Student: The target is Fe2+ transport system protein A, from bacteria: MAHAERQCDDCPALIDEECKVNGMVTLSSYRPGETGTIAQVCGNPEFRLRMMEMGFIRGTQVKVVKFAPLSDPIEFLIKGYHVTLRRDQANNIIMNQPEKAA

The starting binder is this nanobody: EVQLVESGGGLVQPGGSLRLSCAASGGTSSYNIWGWFRQAPGKEREFVAAIVSSRGRTAYADSVKGRFTISADNSKNTAYLQMNSLKPEDTAVYYCAKEKSSNSFDWGQGTLVTVSS

Backbone model:
């Protein structure tokens, strides 16, 4: 029964209703080779701070490099260096939709 | 509606120090991130430092770690950026940002820092 229950400082907390991901494209939906621009980072303030520190900031371009063998974590290229995130972390990073100007 | 006013920018010699201030007025929140960003001519805006005001937890860009220190004074609704050991590469317009909700930031108008002989 007893698994290591870790404090989840880098896990997404409950997302408040202002940061709804329903119908939005998140970084976790990207496939290797795809590139996009970050629109918003959801989650509690400490999670958002960690994402800022790692370079996941509104307006920054990110590319999916590869999935680990079990499809988690995911390796990204951002600002010229490689960073790994778990899928549940990437699911809190909202990406700009590829829309043409009207 | 939150208005942010930066101050403390100016011209300084390499190796010098400056302290930037950012005072917020209007809107309130007990759960905010303050941030400092900068934009050098011809470059994209880049992250410098951030602090979770309620807990004091901080983050810094690698290029400024050990030289810059962010702090906040909640009673004055103000954030600070102490910049030491300044280099010409630090020359930029520095922007204060304050998170108003989990999805967005308010921005200041910017203050110019020039590091030059």
């Amino acid at each position: 029964m007893a698994h290591a229950e870790r404090q989840c400082d880098d896990c997404p907390a409950l997302i408040d209703e202002e940061c709804k991901v329903n119908g939005m494209v998140t970084l976790s939906s990207y496939r290797p080779g795809e590139t996009g621009t970050i629109a918003q980072v959801c989650g509690n303030p400490e999670f958002r701070l960690r994402m800022m520190e790692m370079g996941f900031i509104r307006g920054t371009q990110v590319k999916v490099v590869k999935f680990a063998p079990l499809s988690d974590p995911i390796e990204f290229l951002i600002k010229g260096y490689h960073v790994t995130l778990r899928r549940d972390q990437a699911n809190n990073i909202i990406m700009n939709q590829p829309e043409k100007a009207a | 509606e939150v208005q942010l006013v930066e101050s403390g920018g100016g011209l300084v010699q390499p190796g010098g120090s400056l302290r930037l201030s950012c005072a917020a007025s209007g809107g309130t929140s007990s759960y905010n991130i303050w941030g400092w960003f900068r934009q050098a001519p011809g470059k994209e805006r880049e992250f410098v430092a951030a602090i979770v005001s309620s807990r004091g937890r901080t983050a810094y860009a690698d290029s400024v770690k050990g030289r810059f220190t962010i702090s906040a004074d909640n009673s004055k609704n103000t954030a600070y950026l102490q910049m030491n050991s300044l280099k010409p590469e630090d020359t930029a317009v520095y922007y204060c940002a304050k998170e108003k909700s989990s999805n967005s930031f308010d921005w200041g108008q910017g203050t110019l820092v020039t590091v030059s002989s």

Where is the site?

Tutor: It spans the target's helical residues from I15 to C19 and P45 to E53, the strand at Q40 and V41, and loop residues including I57, R58 and K79. Numbering runs sequentially along each chain, without an antibody scheme. All structures and outcomes here come from computation rather than measurement.

Student: The starting design, our first template, has no reliable pose, so S104 in its CDR3 has no assignable contacts. Is the variant with S to D at position 104 a poorer binder?

Tutor: No, it is predicted to be a better one, and it becomes the template. D104 forms a salt bridge with target R58. That charge pair, which serine cannot offer, probably helps anchor the loop.

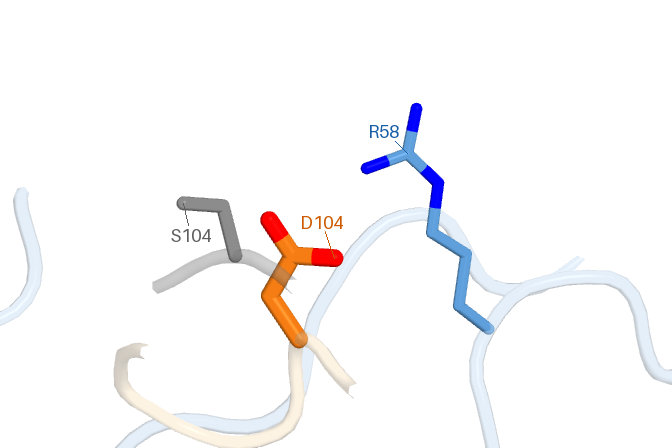
S to D at position 104 beside target R58, with the old side chain gray, the new one orange and target residues blue. These views use one predicted model apiece and draw its polar contacts as dashes; the text goes by what most predictions agree on, which may be fewer bonds.

Student: N32 in CDR1 makes no lasting contact. How would binding shift with N to D at position 32?

Tutor: It is not expected to shift much, so the template stays. D32 only grazes target P45, and its charge gains no evident partner.

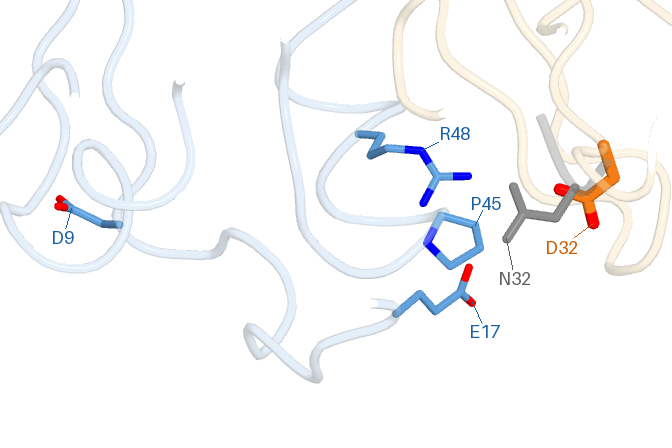
N to D at position 32, with target D9, E17, P45 and R48.

Student: E99 in CDR3 forms a salt bridge with target R48. Is the variant with E to N at position 99 predicted to bind more strongly?

Tutor: No, it appears to bind far more weakly, and E99 stays. The variant has no dependable pose. Asparagine is shorter and neutral, so losing the salt bridge is the likely cause.

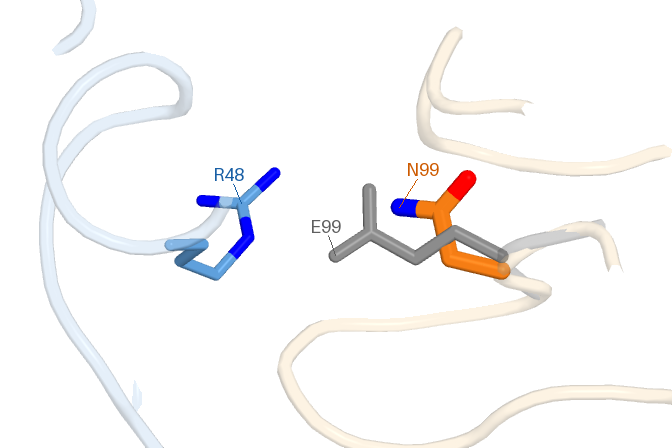
E to N at position 99, overlaid on the earlier pose beside target R48.

Student: N103 in CDR3 rests against target V41 and hydrogen-bonds to the backbone of target R58. How does N to D at position 103 alter the interaction?

Tutor: It leaves the predicted strength about the same, and the template is unchanged. D103 touches target Q40 and V41, hydrogen-bonds to the V41 backbone, and uses its own backbone to bond with R58. Binder F47 trades target E53 for I57, while binder R45 loses its backbone hydrogen bond to target K79. The gains and losses may cancel.

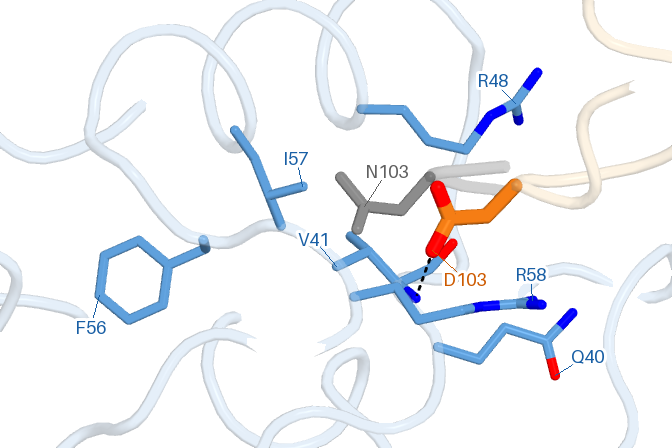
N to D at position 103, with target Q40, V41 and R58.

Student: Take that same asparagine, beside target V41 and R58. With N to L at position 103, does the variant bind less or more avidly than the template?

Tutor: Far more avidly, by prediction, and it becomes the template. L103 nestles among target V41, R48, M51, M52 and I57, with a hydrogen bond between its backbone and that of R58. Binder S102 gains a similar backbone bond with target V41, and binder R57 meets target E46. Leucine probably fills a largely hydrophobic pocket that suits asparagine and aspartate less well.

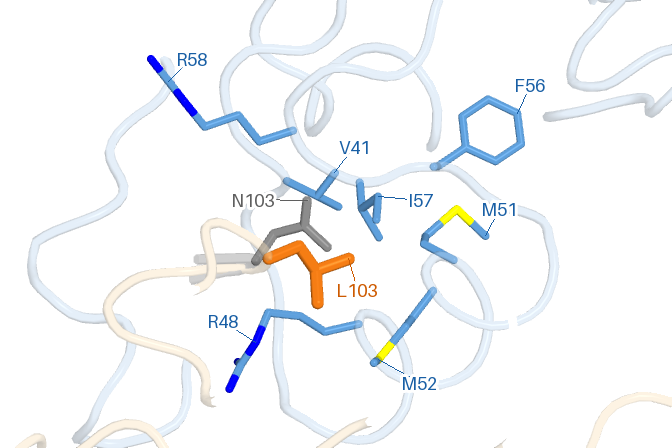
N to L at position 103, among target V41, R48, M51, M52 and I57.

Student: Binder L103 now occupies that pocket. Rate L to V at position 103: helps, hurts, or neutral?

Tutor: It hurts predicted binding badly, so leucine stays. No convincing pose emerges. Valine is shorter and branches at the beta carbon, next to the backbone, so it may crowd the entrance without reaching inside.

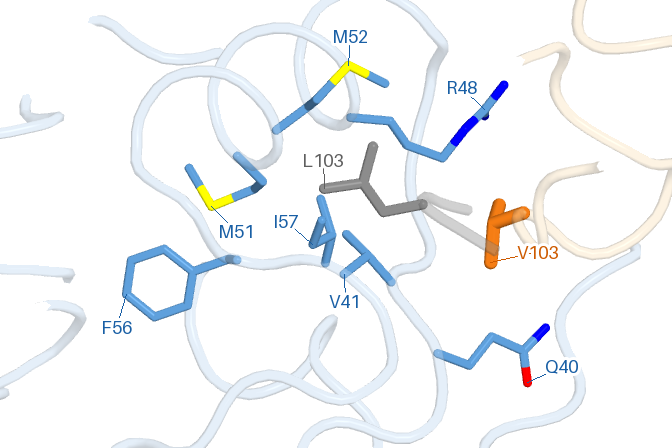
L to V at position 103, with target V41, M51, M52 and I57.

Student: Binder L103 reaches target M51 and M52, and isoleucine is its isomer. Is the variant with L to I at position 103 a poorer binder than the template?

Tutor: Yes, a far poorer one in the predictions, and it is dropped. Its placement is uncertain too. Isoleucine shares valine's beta branch, which suggests that shape matters here as well as hydrophobicity.

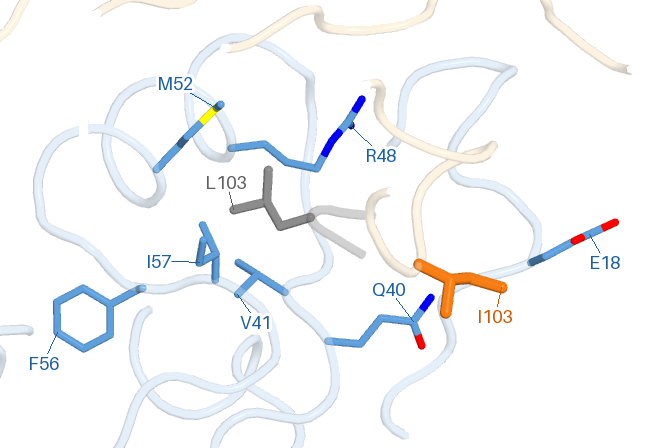
L to I at position 103, overlaid on the earlier pose with target V41, R48, M52 and I57.

Student: S102 in CDR3 hydrogen-bonds to target D16, touches C19 and Q40, and pairs backbones with V41. How would binding shift with S to Y at position 102?

Tutor: It is expected to strengthen, and the mutation is carried forward. Y102 exchanges the bond to target D16 for one to the E18 backbone, keeps the other contacts, and adds packing against target E18 and R48. Binder R57 loses touch with target E46. The ring probably helps by covering surface beyond serine's reach.

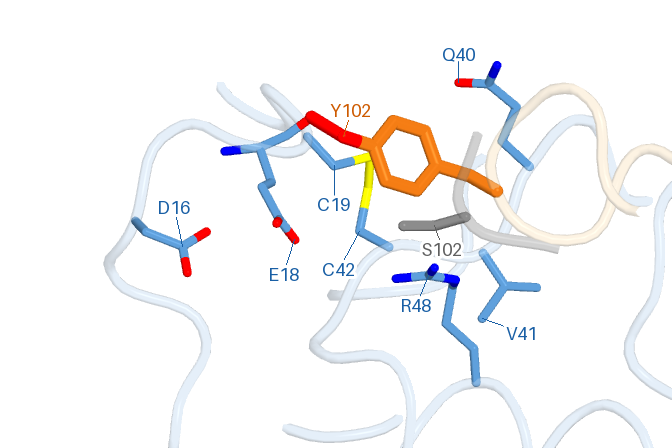
S to Y at position 102, with target D16, E18, C19, Q40, V41 and R48.

Student: Its neighbor in the binder, S101, hydrogen-bonds to target Q40. Is the variant with S to N at position 101 predicted to bind more strongly?

Tutor: No, it appears comparable, so the template keeps serine. N101 also bonds to target Q40, apparently doing the same job. Elsewhere, binder D62 nears the like-charged target E53, binder R55 loses its salt bridge to target E46, and binder Y102 leaves target Q40, all with little net effect.

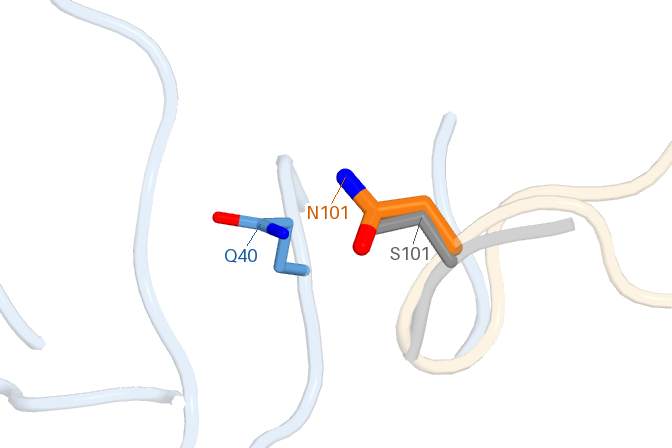
S to N at position 101 beside target Q40.

Student: Binder D104 lies against target R58 and forms a salt bridge with it. How does D to E at position 104 alter the interaction?

Tutor: The modelled interaction is essentially unaltered, and aspartate stays. E104 keeps both contacts, so the charge seems to matter more than the exact length.

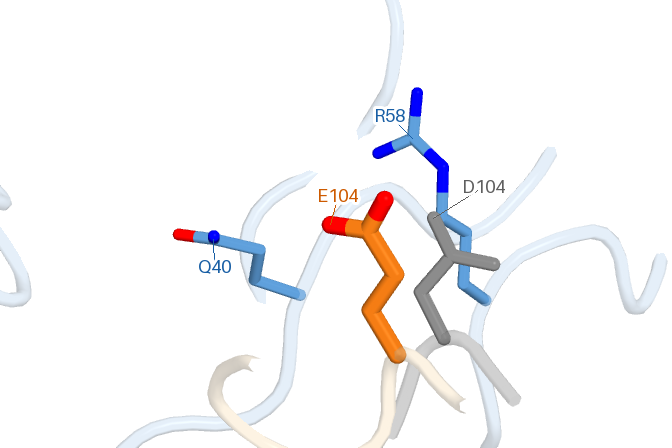
D to E at position 104, with target Q40 and R58.

Student: Binder N32 still has no steady partner. With N to P at position 32, is binding less or more avid?

Tutor: More avid, as computed, and this variant becomes the template. P32 sits against target P45. That nonpolar contact, and perhaps a stiffer CDR1, may supply what aspartate does not. The gain comes even though binder R55 loses its salt bridge to target E46, and binder Y102 loses its bond to the target E18 backbone and its contact with Q40.

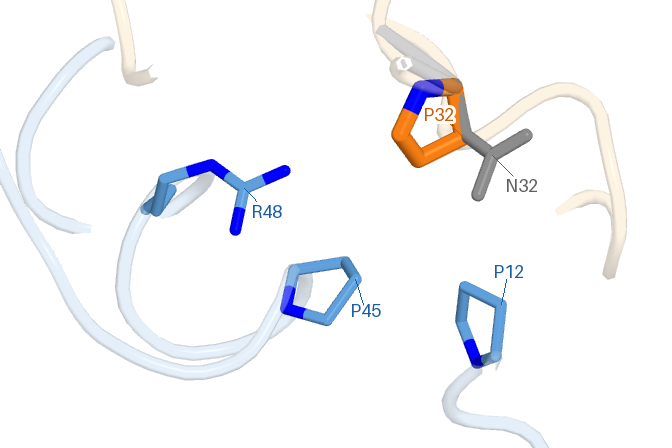
N to P at position 32, with the old binder overlaid on the new pose near target P12, P45 and R48.

Student: I33 in CDR1 leans on target R48 and M52. Rate I to D at position 33: helps, hurts, or neutral?

Tutor: It hurts greatly in the predictions, so isoleucine stays. There is no trustworthy pose to inspect. Even with an arginine nearby, aspartate probably sacrifices hydrophobic packing and buries a charge against methionine.

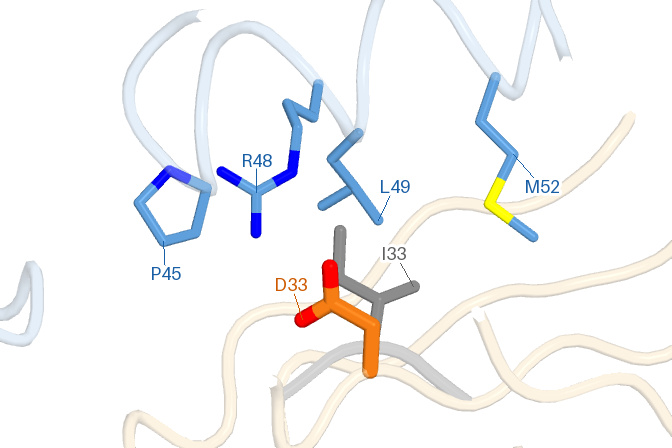
I to D at position 33, overlaid on the earlier pose with target P45, R48, L49 and M52.

Student: Binder L103 still contacts target V41, R48, M51, M52 and I57. Is the variant with L to G at position 103 a poorer binder?

Tutor: Yes, it is predicted to be poorer, and it is set aside. G103 keeps only the backbone bond with target R58. Binder S30 gains contact with target I15, and binder I33 and A50 with target L49, but binder F37 leaves target I57 and binder S101 loses its bond to target Q40. The setback is smaller than with valine or isoleucine, so an empty pocket may cost less than an ill-fitting side chain.

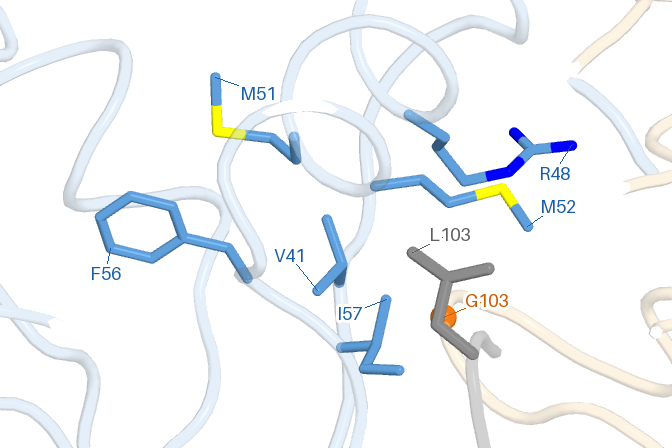
L to G at position 103, among target V41, R48, M51, M52 and I57.

Student: G35 in CDR1 just brushes target M52. How would binding shift with G to L at position 35?

Tutor: It is expected to weaken sharply, so glycine stays. The variant finds no settled pose. A bulky side chain here probably takes space that target M52 needs.

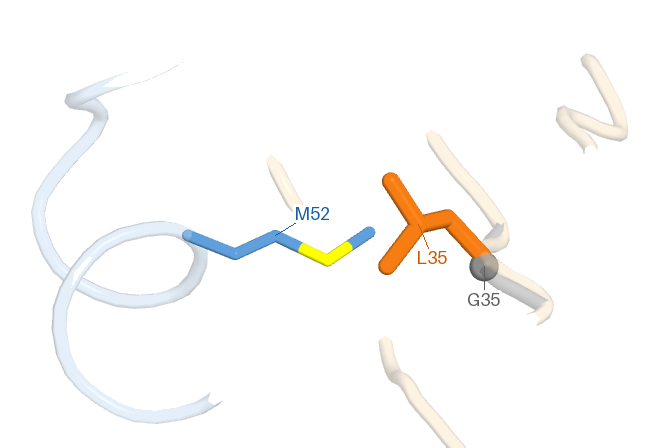
G to L at position 35, overlaid on the earlier pose beside target M52.

Student: Back to binder L103, in its pocket between target V41, M52 and I57. Is the variant with L to W at position 103 predicted to bind more strongly?

Tutor: No, it appears to bind far more weakly, and leucine stays. The binder cannot be placed with confidence. Tryptophan's rigid double ring is probably too large for the pocket.

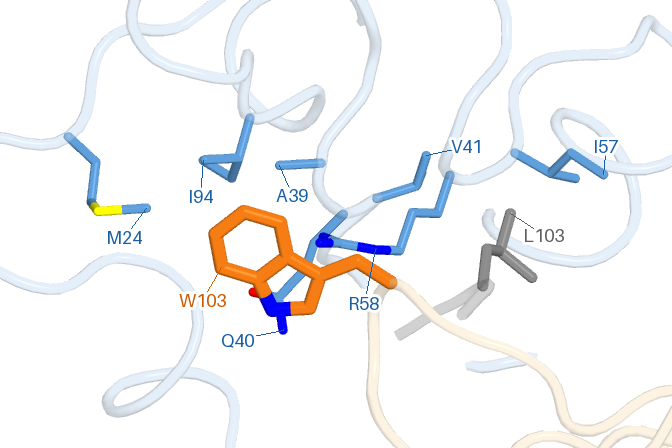
L to W at position 103, overlaid on the earlier pose with target M24, V41, I57 and I94.

Student: Binder S101 still offers just its hydrogen bond to target Q40. How does S to W at position 101 alter the interaction?

Tutor: The predicted interaction is enhanced, and the mutation joins the template. W101 also hydrogen-bonds to target Q40 and lies against both Q40 and E18. Binder Y31 and Y102 gain hydrogen bonds to target E18, and Y102 packs against it, while binder L103 loses target M51. The ring likely adds a broad contact surface that serine and asparagine lack.

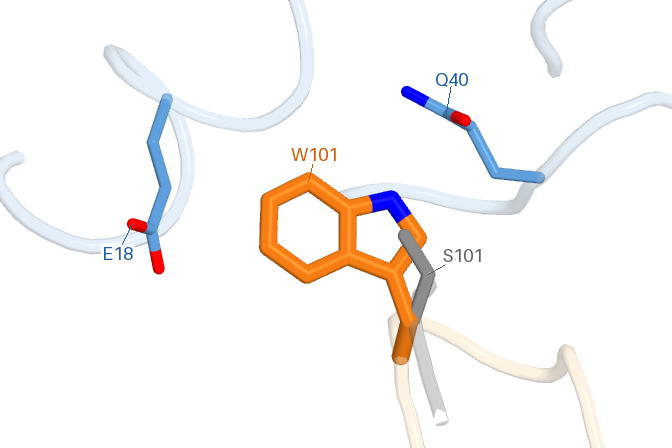
S to W at position 101, with target E18 and Q40.

Student: Binder G35 remains only lightly in touch with target M52. With G to A at position 35, is binding less or more avid?

Tutor: Less avid, by prediction, so the template keeps glycine. A35 does press against target M52, but binder Y102 loses its packing with target E18. Even a methyl group may nudge the interface out of place, a milder form of the crowding suspected with leucine, though the contacts alone do not establish this.

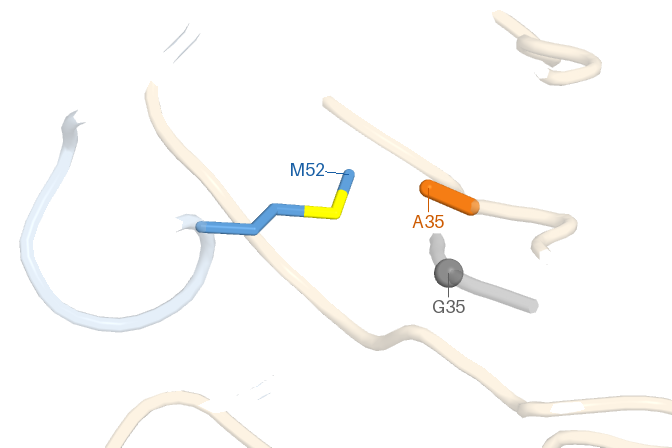
G to A at position 35 beside target M52.

Student: Which design is best overall?

Tutor: The current template, which is predicted to bind far better than the start and has a confidently modelled interface. It carries N to P at position 32, S to W at 101, S to Y at 102, N to L at 103 and S to D at 104.

Its sequence is: EVQLVESGGGLVQPGGSLRLSCAASGGTSSYPIWGWFRQAPGKEREFVAAIVSSRGRTAYADSVKGRFTISADNSKNTAYLQMNSLKPEDTAVYYCAKEKWYLDFDWGQGTLVTVSS

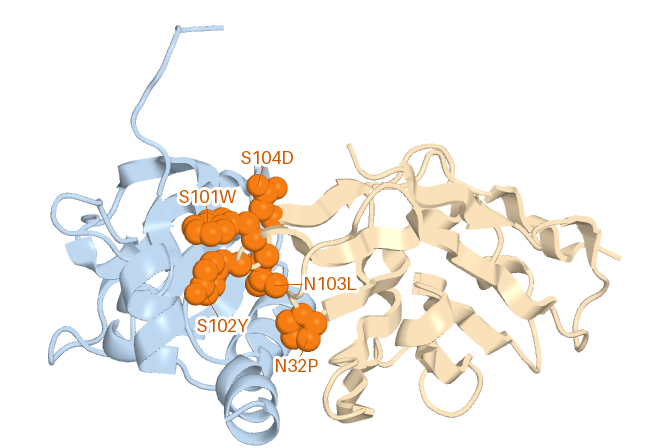
The whole final complex, with the target pale blue, the binder pale orange and the side chains that differ from the start as orange spheres.

Student: What does this target want from a binder?

Tutor: The predictions favor a CDR3 with leucine at position 103, in the pocket formed by target V41, R48, M52 and I57, and with backbone hydrogen bonds to target V41 and R58. Acidic residues flank it: glutamate at 99 for target R48, and aspartate or glutamate at 104 for target R58. At 101 and 102 they favor aromatic side chains that can also hydrogen-bond, covering the surface around target E18, C19 and Q40.

In CDR1 they favor proline at 32 against target P45, hydrophobic isoleucine at 33, and glycine at 35 to leave room for target M52. Binder F37, F47 and F105 also surround that methionine, while binder R55 and R57 pair with target E46 and binder E44 with target K79, although no variant tests those positions.

They disfavor losing the charge at 99, introducing an acid at 33, adding bulk at 35, and replacing leucine at 103 with anything polar, beta-branched, tiny or oversized.